# Designing an antibody Fv against a DUF6966 protein

The binder covers a largely helical surface of a DUF6966 domain-containing protein from Nocardioidaceae, where charged side chains lie among exposed leucines beside a short loop.

Target sequence: MQEREADERYDRLMVDLKSTCKLLMRYGERHWSDWMDSVRREIEAHDAHGLTRLLQAYGGMGSFNDVYLHPPDAQGGRATESRDNDLLEELRSQIWADATALLKALDRDA

Starting Fv: VH: QVQLVQSGAEVKKPGASVKVSCKASGYTFTFPRFHWVRQAPGQGLEWMGEIKLENGDTNYNEKFNTRVTMTRDTSTSTVYMELSSLRSEDTAVYYCVLEERLGDVYVMGYWGQGTTVTVSS VL: DIQLTQSPSFLSASVGDRVTITCSASTSSDDLEWYQQKPGKAPKLLIYTVDSLHSGVPSRFSGSGSGTEFTLTISSLQPEDFATYYCHQAGGDTFTFGQGTKLEIK

Computed backbone of the complex, before any changes:
């Protein structure tokens, strides 16, 4: 992985994790928001354990991949619910791709 | 680079229908969403509705709900807006808009060149 | 049923002036956007989420506000800034533009 590509992936990952935390909190998903913020802080501190921990969220029953955002108001718009769940899917897909690539790059250098 | 290319200008008589197309390219979004926004001469911007490319789900402005139909062709990344029972006040430029993701929100970031529809007897 | 009211509807100013355009919303929001439109062109996003500058937009543009009251400020007008400006409330099932503010050269 080129140094520029790694920097771009790191920067995007940090922005996307922050965006994910905000989106999750808008729907009261405190557990996953706190969890993602925790791994974001580890990665910001350049702790490779943060990348490993982040990727562990994507496996198993009840994992981050299973999260669906339910509007707190039953009269919340159907388009809004669809839009925000699509946003969450795009964020978690991009986060997985960037974290995976960064972790692979660290393993090659080790 | 995202590009939205709309079909050419149309001249219609009252009571007719018009169908405007918008072909998108250069996007990487998994769930592209399109809006149609129109602007009558000398007037402001008016949102008409939205369509999700993947499944064709729509959300229309109630003002147009009985007259507008939005459709799509996923194989060509093209969306369509059809407006029926045209009136002279439907004379406008019709813009196709693709949503852009910025952090934790979507915005109207990518606009087509506009399609002029003139309704006159 | 969201309504956005801009003030003023029309503004005449000189190059180098500082101008402020306001947008009053019927519903509280933190997703207020500002768009610029030049004659014969599609609108262009300037500001999103009240105060975030879109990529490529000059730093003389800034947004502020909260609740139902929002402002767009241009700190030193340039010749290319004479245009019509629209606020927009994004999100939900309803999408609404303000009526526009036409900024003309004095």
């Amino acid at each position: 992985m080129q140094e520029r590509e790694a920097d771009e992936r790191y920067d995007r990952l940090m922005v996307d994790l922050k965006s994910t935390c905000k989106l999750l909190m808008r729907y009261g998903e405190r557990h996953w928001s706190d969890w993602m913020d925790s791994v974001r802080r580890e990665i910001e501190a350049h702790d490779a354990h943060g990348l490993t921990r982040l990727l562990q969220a994507y496996g198993g029953m009840g994992s981050f991949n299973d999260v669906y955002l339910h509007p707190p108001d039953a009269q919340g718009g159907r388009a809004t619910e669809s839009r925000d769940n699509d946003l969450l899917e795009e964020l978690r897909s991009q986060i997985w791709a960037d974290a995976t690539a960064l972790l692979k790059a660290l393993d090659r250098d080790a | 680079q995202v590009q939205l290319v709309q079909s050419g200008a149309e001249v219609k008589k009252p009571g007719a229908s018009v169908k405007v197309s918008c072909k998108a390219s250069g996007y990487t979004f998994t769930f592209p969403r399109f809006h149609w926004v129109r602007q009558a001469p000398g007037q402001g911007l008016e949102w008409m509705g939205e369509i999700k490319l993947e499944n064709g789900d729509t959300n229309y402005n109630e003002k147009f709900n009985t007259r507008v139909t939005m459709t799509r062709d996923t194989s060509t990344s093209t969306v369509y807006m059809e407006l029926s029972s045209l009136r002279s006040e439907d004379t406008a430029v019709y813009y196709c808009v693709l949503e852009e993701r910025l952090g934790d929100v979507y915005v109207m970031g990518y606009w087509g060149q506009g399609t002029t529809v003139t309704v006159s007897s | 049923d969201i309504q956005l009211t801009q003030s003023p509807s029309f503004l005449s100013a000189s190059v180098g002036d500082r101008v402020t355009i306001t947008c009053s919303a019927s519903t509280s929001s933190d997703d207020l956007e500002w768009y610029q439109q030049k004659p014969g062109k599609a609108p262009k996003l300037l500001i999103y989420t009240v105060d975030s500058l879109h990529s490529g937009v000059p730093s003389r543009f800034s947004g502020s506000g909260s609740g139902t009251e929002f402002t767009l400020t241009i700190s030193s007008l340039q010749p290319e800034d004479f245009a019509t400006y629209y606020c927009h409330q994004a999100g939900g099932d309803t999408f609404t533009f303000g009526q526009g503010t036409k900024l003309e050269i004095k």

All structures and effects on binding are computed, not measured. Numbering runs sequentially along each chain. Binder residues are marked VH or VL, and unmarked residues belong to the target.

1. The first round puts glycine in place of VH Phe31, which lies against Asp86, Glu89 and Glu90, and glutamate in place of VH Arg33, which touches Ser82 and Arg83 and pairs with Asp86. This binder is predicted to stick far worse than the starting design. No reliable pose emerges. Losing the ring and setting a negative charge near Asp86 could both contribute.

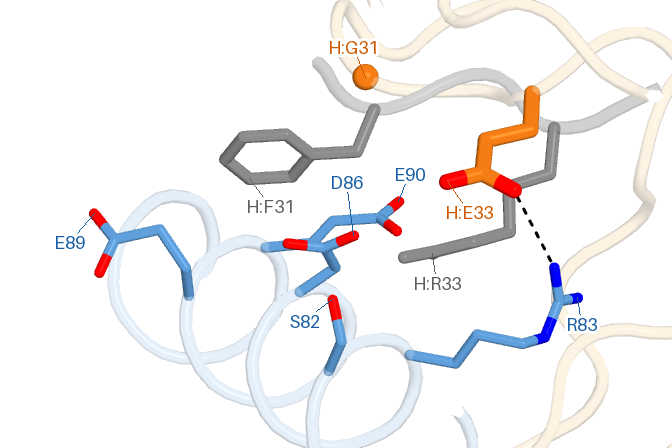
VH Phe31 to glycine and VH Arg33 to glutamate near Ser82, Arg83, Asp86, Glu89 and Glu90, with old side chains gray, new ones orange and target residues blue. In every panel, a dashed line is a polar contact in that particular model; the text counts only contacts that most of the models share.

2. Tryptophan goes in place of VH Tyr106, which rests on Arg83 and Leu87 and hydrogen-bonds to Glu90. The predicted outcome is an improvement, making this the running best. The indole contacts Arg83, Asp86, Leu87 and Glu90 and hydrogen-bonds to the Arg83 backbone. The larger ring probably covers the helix more fully.

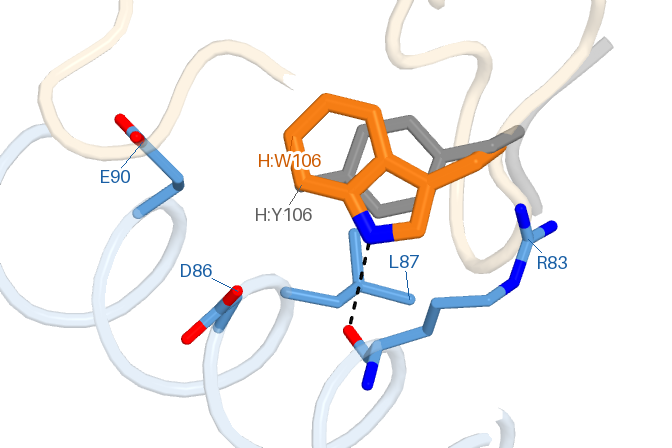
VH Tyr106 to tryptophan, with Arg83, Asp86, Leu87 and Glu90.

3. Arginine goes in place of VH Asn59, which grazes Ala79, and tyrosine in place of VL Asp93, which hydrogen-bonds to the Ala79 backbone. Modeling suggests that affinity is roughly retained, and neither mutation is kept. The arginine leans on Ala79 while the tyrosine finds no lasting partner, so a gain may offset a loss.

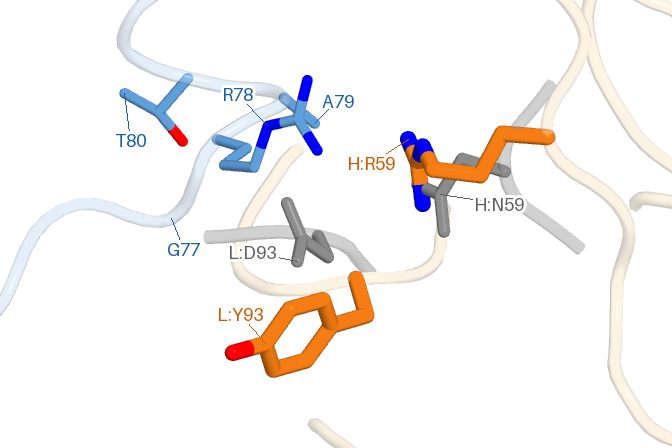
VL Asp93 to tyrosine and VH Asn59 to arginine, beside Gly77 through Thr80.

4. Serine goes in place of VH Lys52, a salt-bridge partner of Asp86, and threonine in place of VL Asp93, bonded to the Ala79 backbone. The binder is expected to stick worse than the running best. Serine makes no stable contact, and threonine only brushes Ala79. Since round 3 tolerates losing the aspartate, the missing salt bridge is the likelier cause.

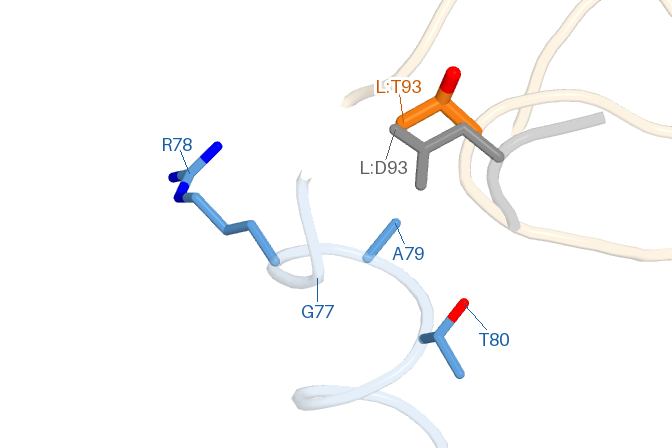
VL Asp93 to threonine, beside Gly77 through Thr80.

5. Lysine goes in place of VH Arg33, which engages Ser82, Arg83 and Asp86, and arginine in place of VH Gly103, which skims Ser19, Leu87 and Leu91. The computed outcome is a large loss. Lysine keeps only the Asp86 salt bridge, the new arginine makes slight contact, and VH Asp104 slips off Ser19 and Lys22. Charge alone may not suffice at VH 33, or the bulk at VH 103 may displace its loop.

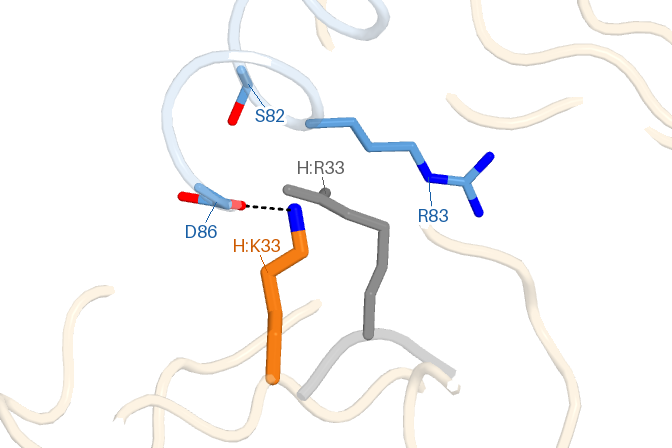
VH Arg33 to lysine, with Ser82, Arg83 and Asp86.

6. Lysine goes in place of VH Thr30, whose backbone bonds to Glu90, and isoleucine in place of VH Arg101, which pairs with Asp16 and lies across Leu87 and Leu91. Modeling suggests a gain in affinity, and both mutations enter the running best. Lysine keeps the backbone bond, pairs with Glu89 and hydrogen-bonds to Ser93. Isoleucine gives up Asp16 and Leu91 but nestles against Leu87 and Glu90. A cation near acids and a hydrocarbon against leucine are both plausible contributors.

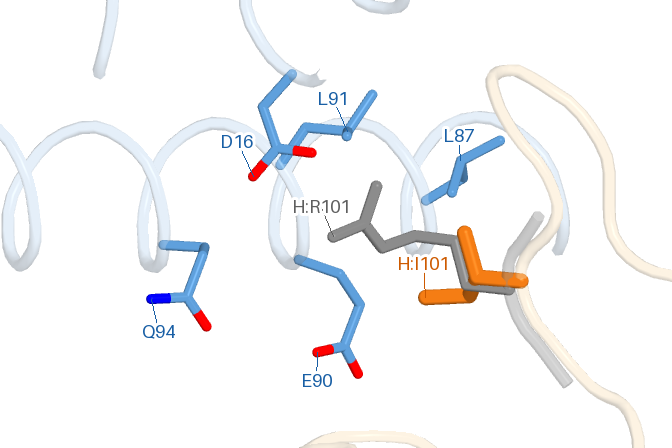
VH Arg101 to isoleucine, with Asp16, Leu87, Glu90 and Leu91.

7. Tyrosines go in place of VH Arg33, paired with Asp86, and VH Asp104, which touches Ser19 and Lys22 and pairs with Arg26. This binder is predicted to stick worse than the running best. VH Tyr33 hydrogen-bonds to Ser82 and Asp86, and VH Tyr104 spreads onto Leu23. However, both salt bridges vanish, as do the backbone bonds from VH Lys30 and VH Phe31 to Glu90, which may outweigh the added packing.

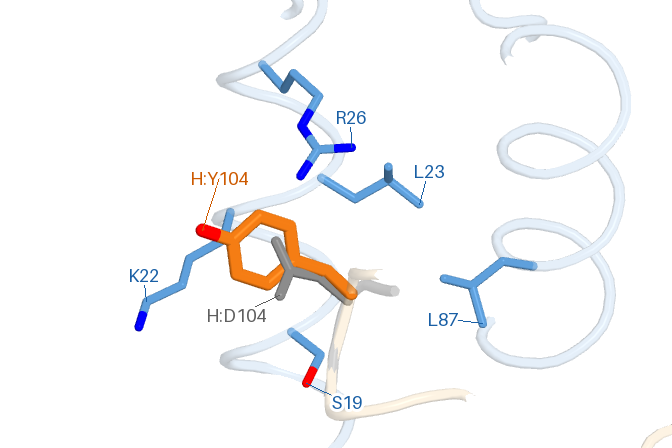
VH Asp104 to tyrosine, with Ser19, Lys22, Leu23 and Arg26.

8. Arginine goes in place of VH Lys30, which meets Glu89, Glu90 and Ser93, and glutamate in place of VH Asp104, the partner of Arg26. The predicted outcome is a loss. Arginine reproduces the lysine's contacts, whereas glutamate keeps the backbone bond to Arg26 without the salt bridge. The longer acid may fit poorly, though its effect is not isolated.

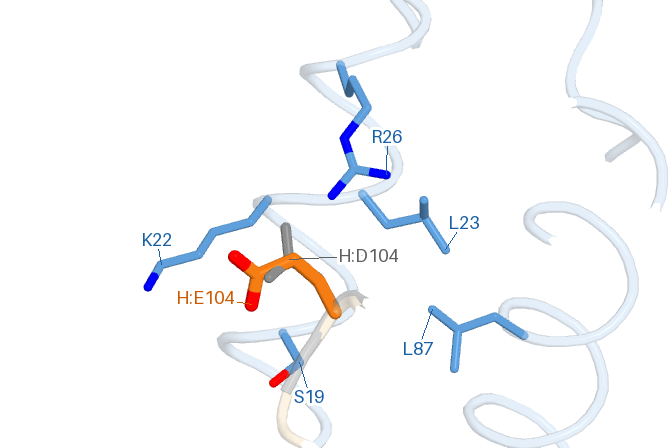
VH Asp104 to glutamate, with Ser19, Lys22 and Arg26.

9. Arginine goes in place of VL Asp30 and leucine in place of VL Ala90, neither of which has a lasting target contact. Modeling suggests that the binder gains affinity, and it becomes the running best. Leucine lightly touches Ala79, Thr80 and Arg83, and VL Asp93 gains a bond to the Arg78 backbone. The arginine sits near the like-charged Arg26. Leucine may support the interface from behind, but the contacts explain the gain poorly.

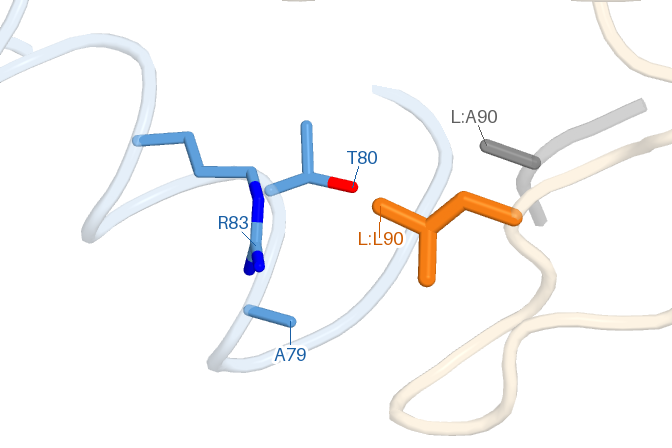
VL Ala90 to leucine, with Ala79, Thr80 and Arg83.

10. Glutamate goes in place of VL Ser28, which makes no stable target contact. The binder is expected to stick about as well as the running best, and the mutation is dropped. Glutamate also finds no partner, probably because it lies beyond the interface.

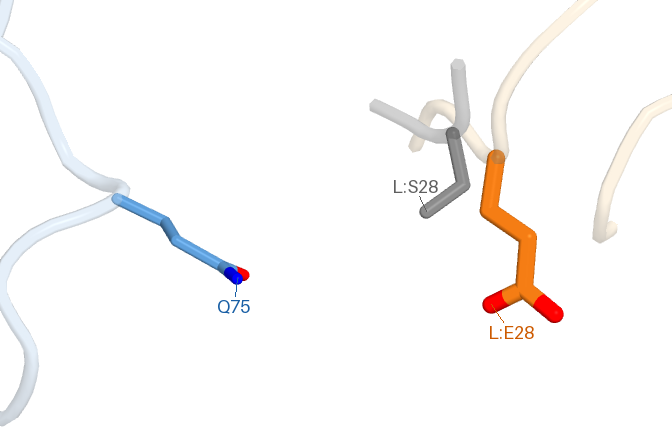
VL Ser28 to glutamate, shown with Gln75.

11. Tyrosines again go in place of VH Arg33 and VH Asp104, the partners of Asp86 and Arg26, now alongside the VL mutations of round 9. The computed outcome is a large loss. The rings sit much as in round 7, and VL Asp31 picks up Arg26, but VH Phe31, VH Ile101 and VH Trp106 each lose a contact with Glu90. The grip on that helix seems to loosen.

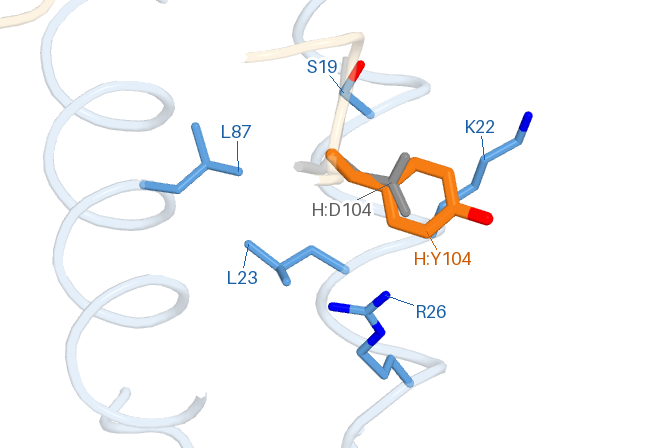
VH Asp104 to tyrosine, near Ser19, Lys22, Leu23 and Arg26.

12. Leucine goes in place of VH Glu99, which forms a salt bridge with Arg83. Modeling suggests that affinity is retained, and the running best stands. Leucine only grazes Arg83, while VH Asn59 settles on Ala79 and VL Asp93 adds backbone partners at Gly77 and Thr80. These contacts may compensate, and VH Glu50 remains available to Arg83.

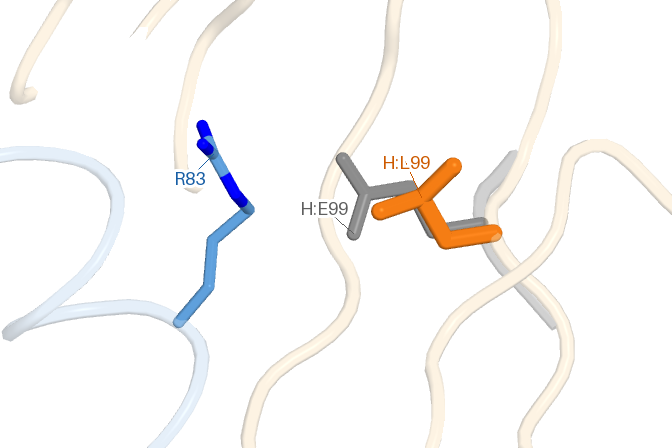
VH Glu99 to leucine, with Arg83.

13. Leucine goes in place of VH Glu99 and tyrosine in place of VH Asp104, the partners of Arg83 and Arg26. The binder is predicted to stick about as well as the running best, and neither mutation is kept. Leucine again grazes Arg83, tyrosine covers Ser19, Lys22, Leu23 and Arg26, and VL Asp31 pairs with Arg26. This tolerance points to VH Tyr33 as the likelier liability in rounds 7 and 11.

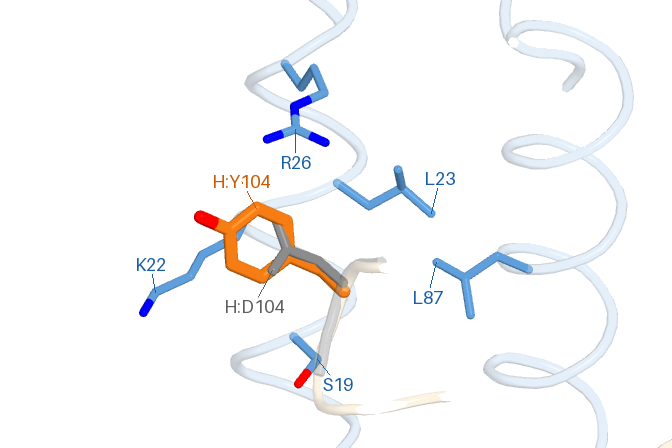
VH Asp104 to tyrosine, beside Ser19, Lys22, Leu23 and Arg26.

14. Alanine goes in place of VH Glu99, the acid facing Arg83. The predicted outcome is essentially no change, and glutamate stays. Alanine makes no lasting contact, and the neighboring gains of round 12 recur. This salt bridge appears dispensable.

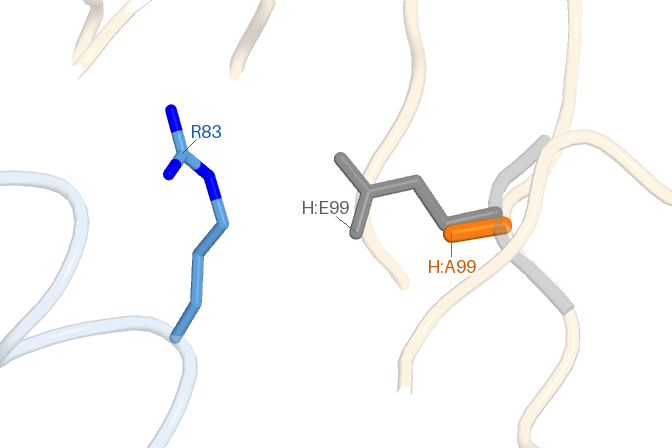
VH Glu99 to alanine, with Arg83.

15. Tyrosine goes in place of VH Lys52, paired with Asp86, and isoleucine in place of VH Trp106, which spans Arg83 to Glu90. Modeling suggests a large loss of affinity, and no dependable pose is found. The pair removes both a complementary charge and a broad ring, and either could be responsible.

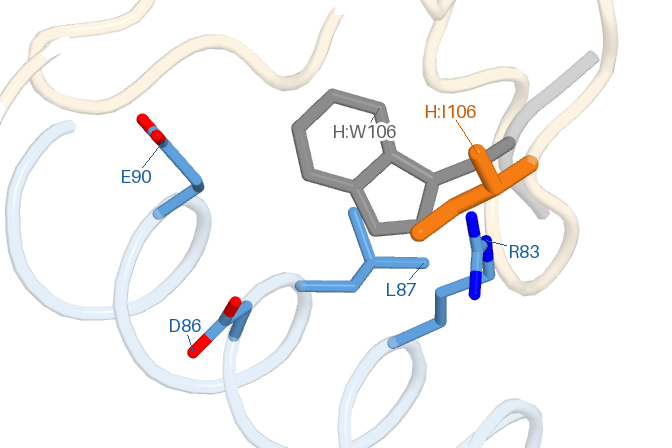
VH Trp106 to isoleucine, laid onto the earlier design's pose, with Arg83, Asp86, Leu87 and Glu90.

16. Lysine goes in place of VH Phe31, which lies over Asp86, Glu89 and Glu90. This binder is expected to stick far worse than the running best. Lysine pairs with Asp86 but abandons both glutamates, VH Lys30 loses its bonds to Glu90 and Ser93, and VH Phe29 moves onto the helix. Even among acids, the ring seems more useful than another charge, perhaps because it positions the loop.

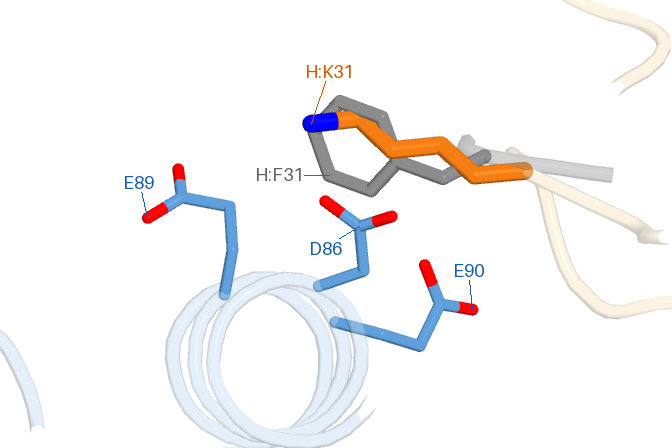
VH Phe31 to lysine, with Asp86, Glu89 and Glu90.

17. Asparagine goes in place of VH Asp104, paired with Arg26, and proline in place of VL Leu90, which brushes Ala79, Thr80 and Arg83. The computed outcome is a loss. Asparagine trades the salt bridge for a hydrogen bond, and proline makes no stable contact. Weaker attraction to Arg26 or a reshaped VL loop could explain it.

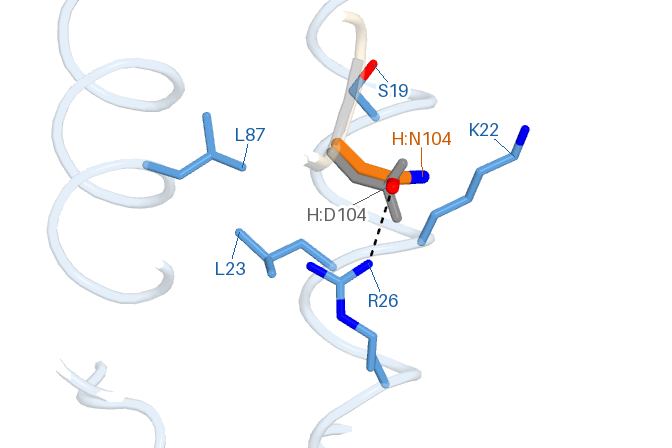
VH Asp104 to asparagine, with Ser19, Lys22 and Arg26.

The best design overall comes from round 9 and is predicted to bind far better than the start. It carries five mutations, giving VH Lys30, VH Ile101, VH Trp106, VL Arg30 and VL Leu90.

Final Fv: VH: QVQLVQSGAEVKKPGASVKVSCKASGYTFKFPRFHWVRQAPGQGLEWMGEIKLENGDTNYNEKFNTRVTMTRDTSTSTVYMELSSLRSEDTAVYYCVLEEILGDVWVMGYWGQGTTVTVSS VL: DIQLTQSPSFLSASVGDRVTITCSASTSSRDLEWYQQKPGKAPKLLIYTVDSLHSGVPSRFSGSGSGTEFTLTISSLQPEDFATYYCHQLGGDTFTFGQGTKLEIK

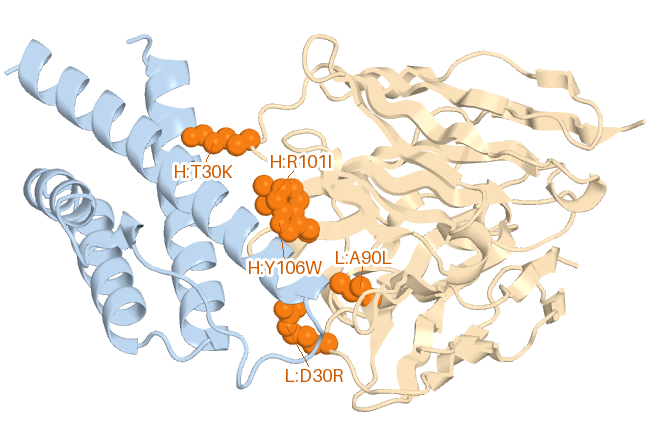
The final complex, with the target pale blue, the binder pale orange and side chains that differ from the start as orange spheres.

The predictions favor a binder centered on the helix bearing Arg83, Asp86, Leu87 and Glu90. They favor phenylalanine at VH 31 and tryptophan at VH 106 to cover it, with arginine at VH 33 and lysine at VH 52 facing Asp86. Lysine at VH 30 with isoleucine at VH 101 is favored as a pair, as is arginine at VL 30 with leucine at VL 90. Aspartate suits VH 104 opposite Arg26, although tyrosine can be tolerated, and VH 99 and VL 28 appear permissive. The changes to avoid are those that trade the central rings for small or charged side chains or disturb the partners of Asp86, though most of that evidence comes from paired mutations.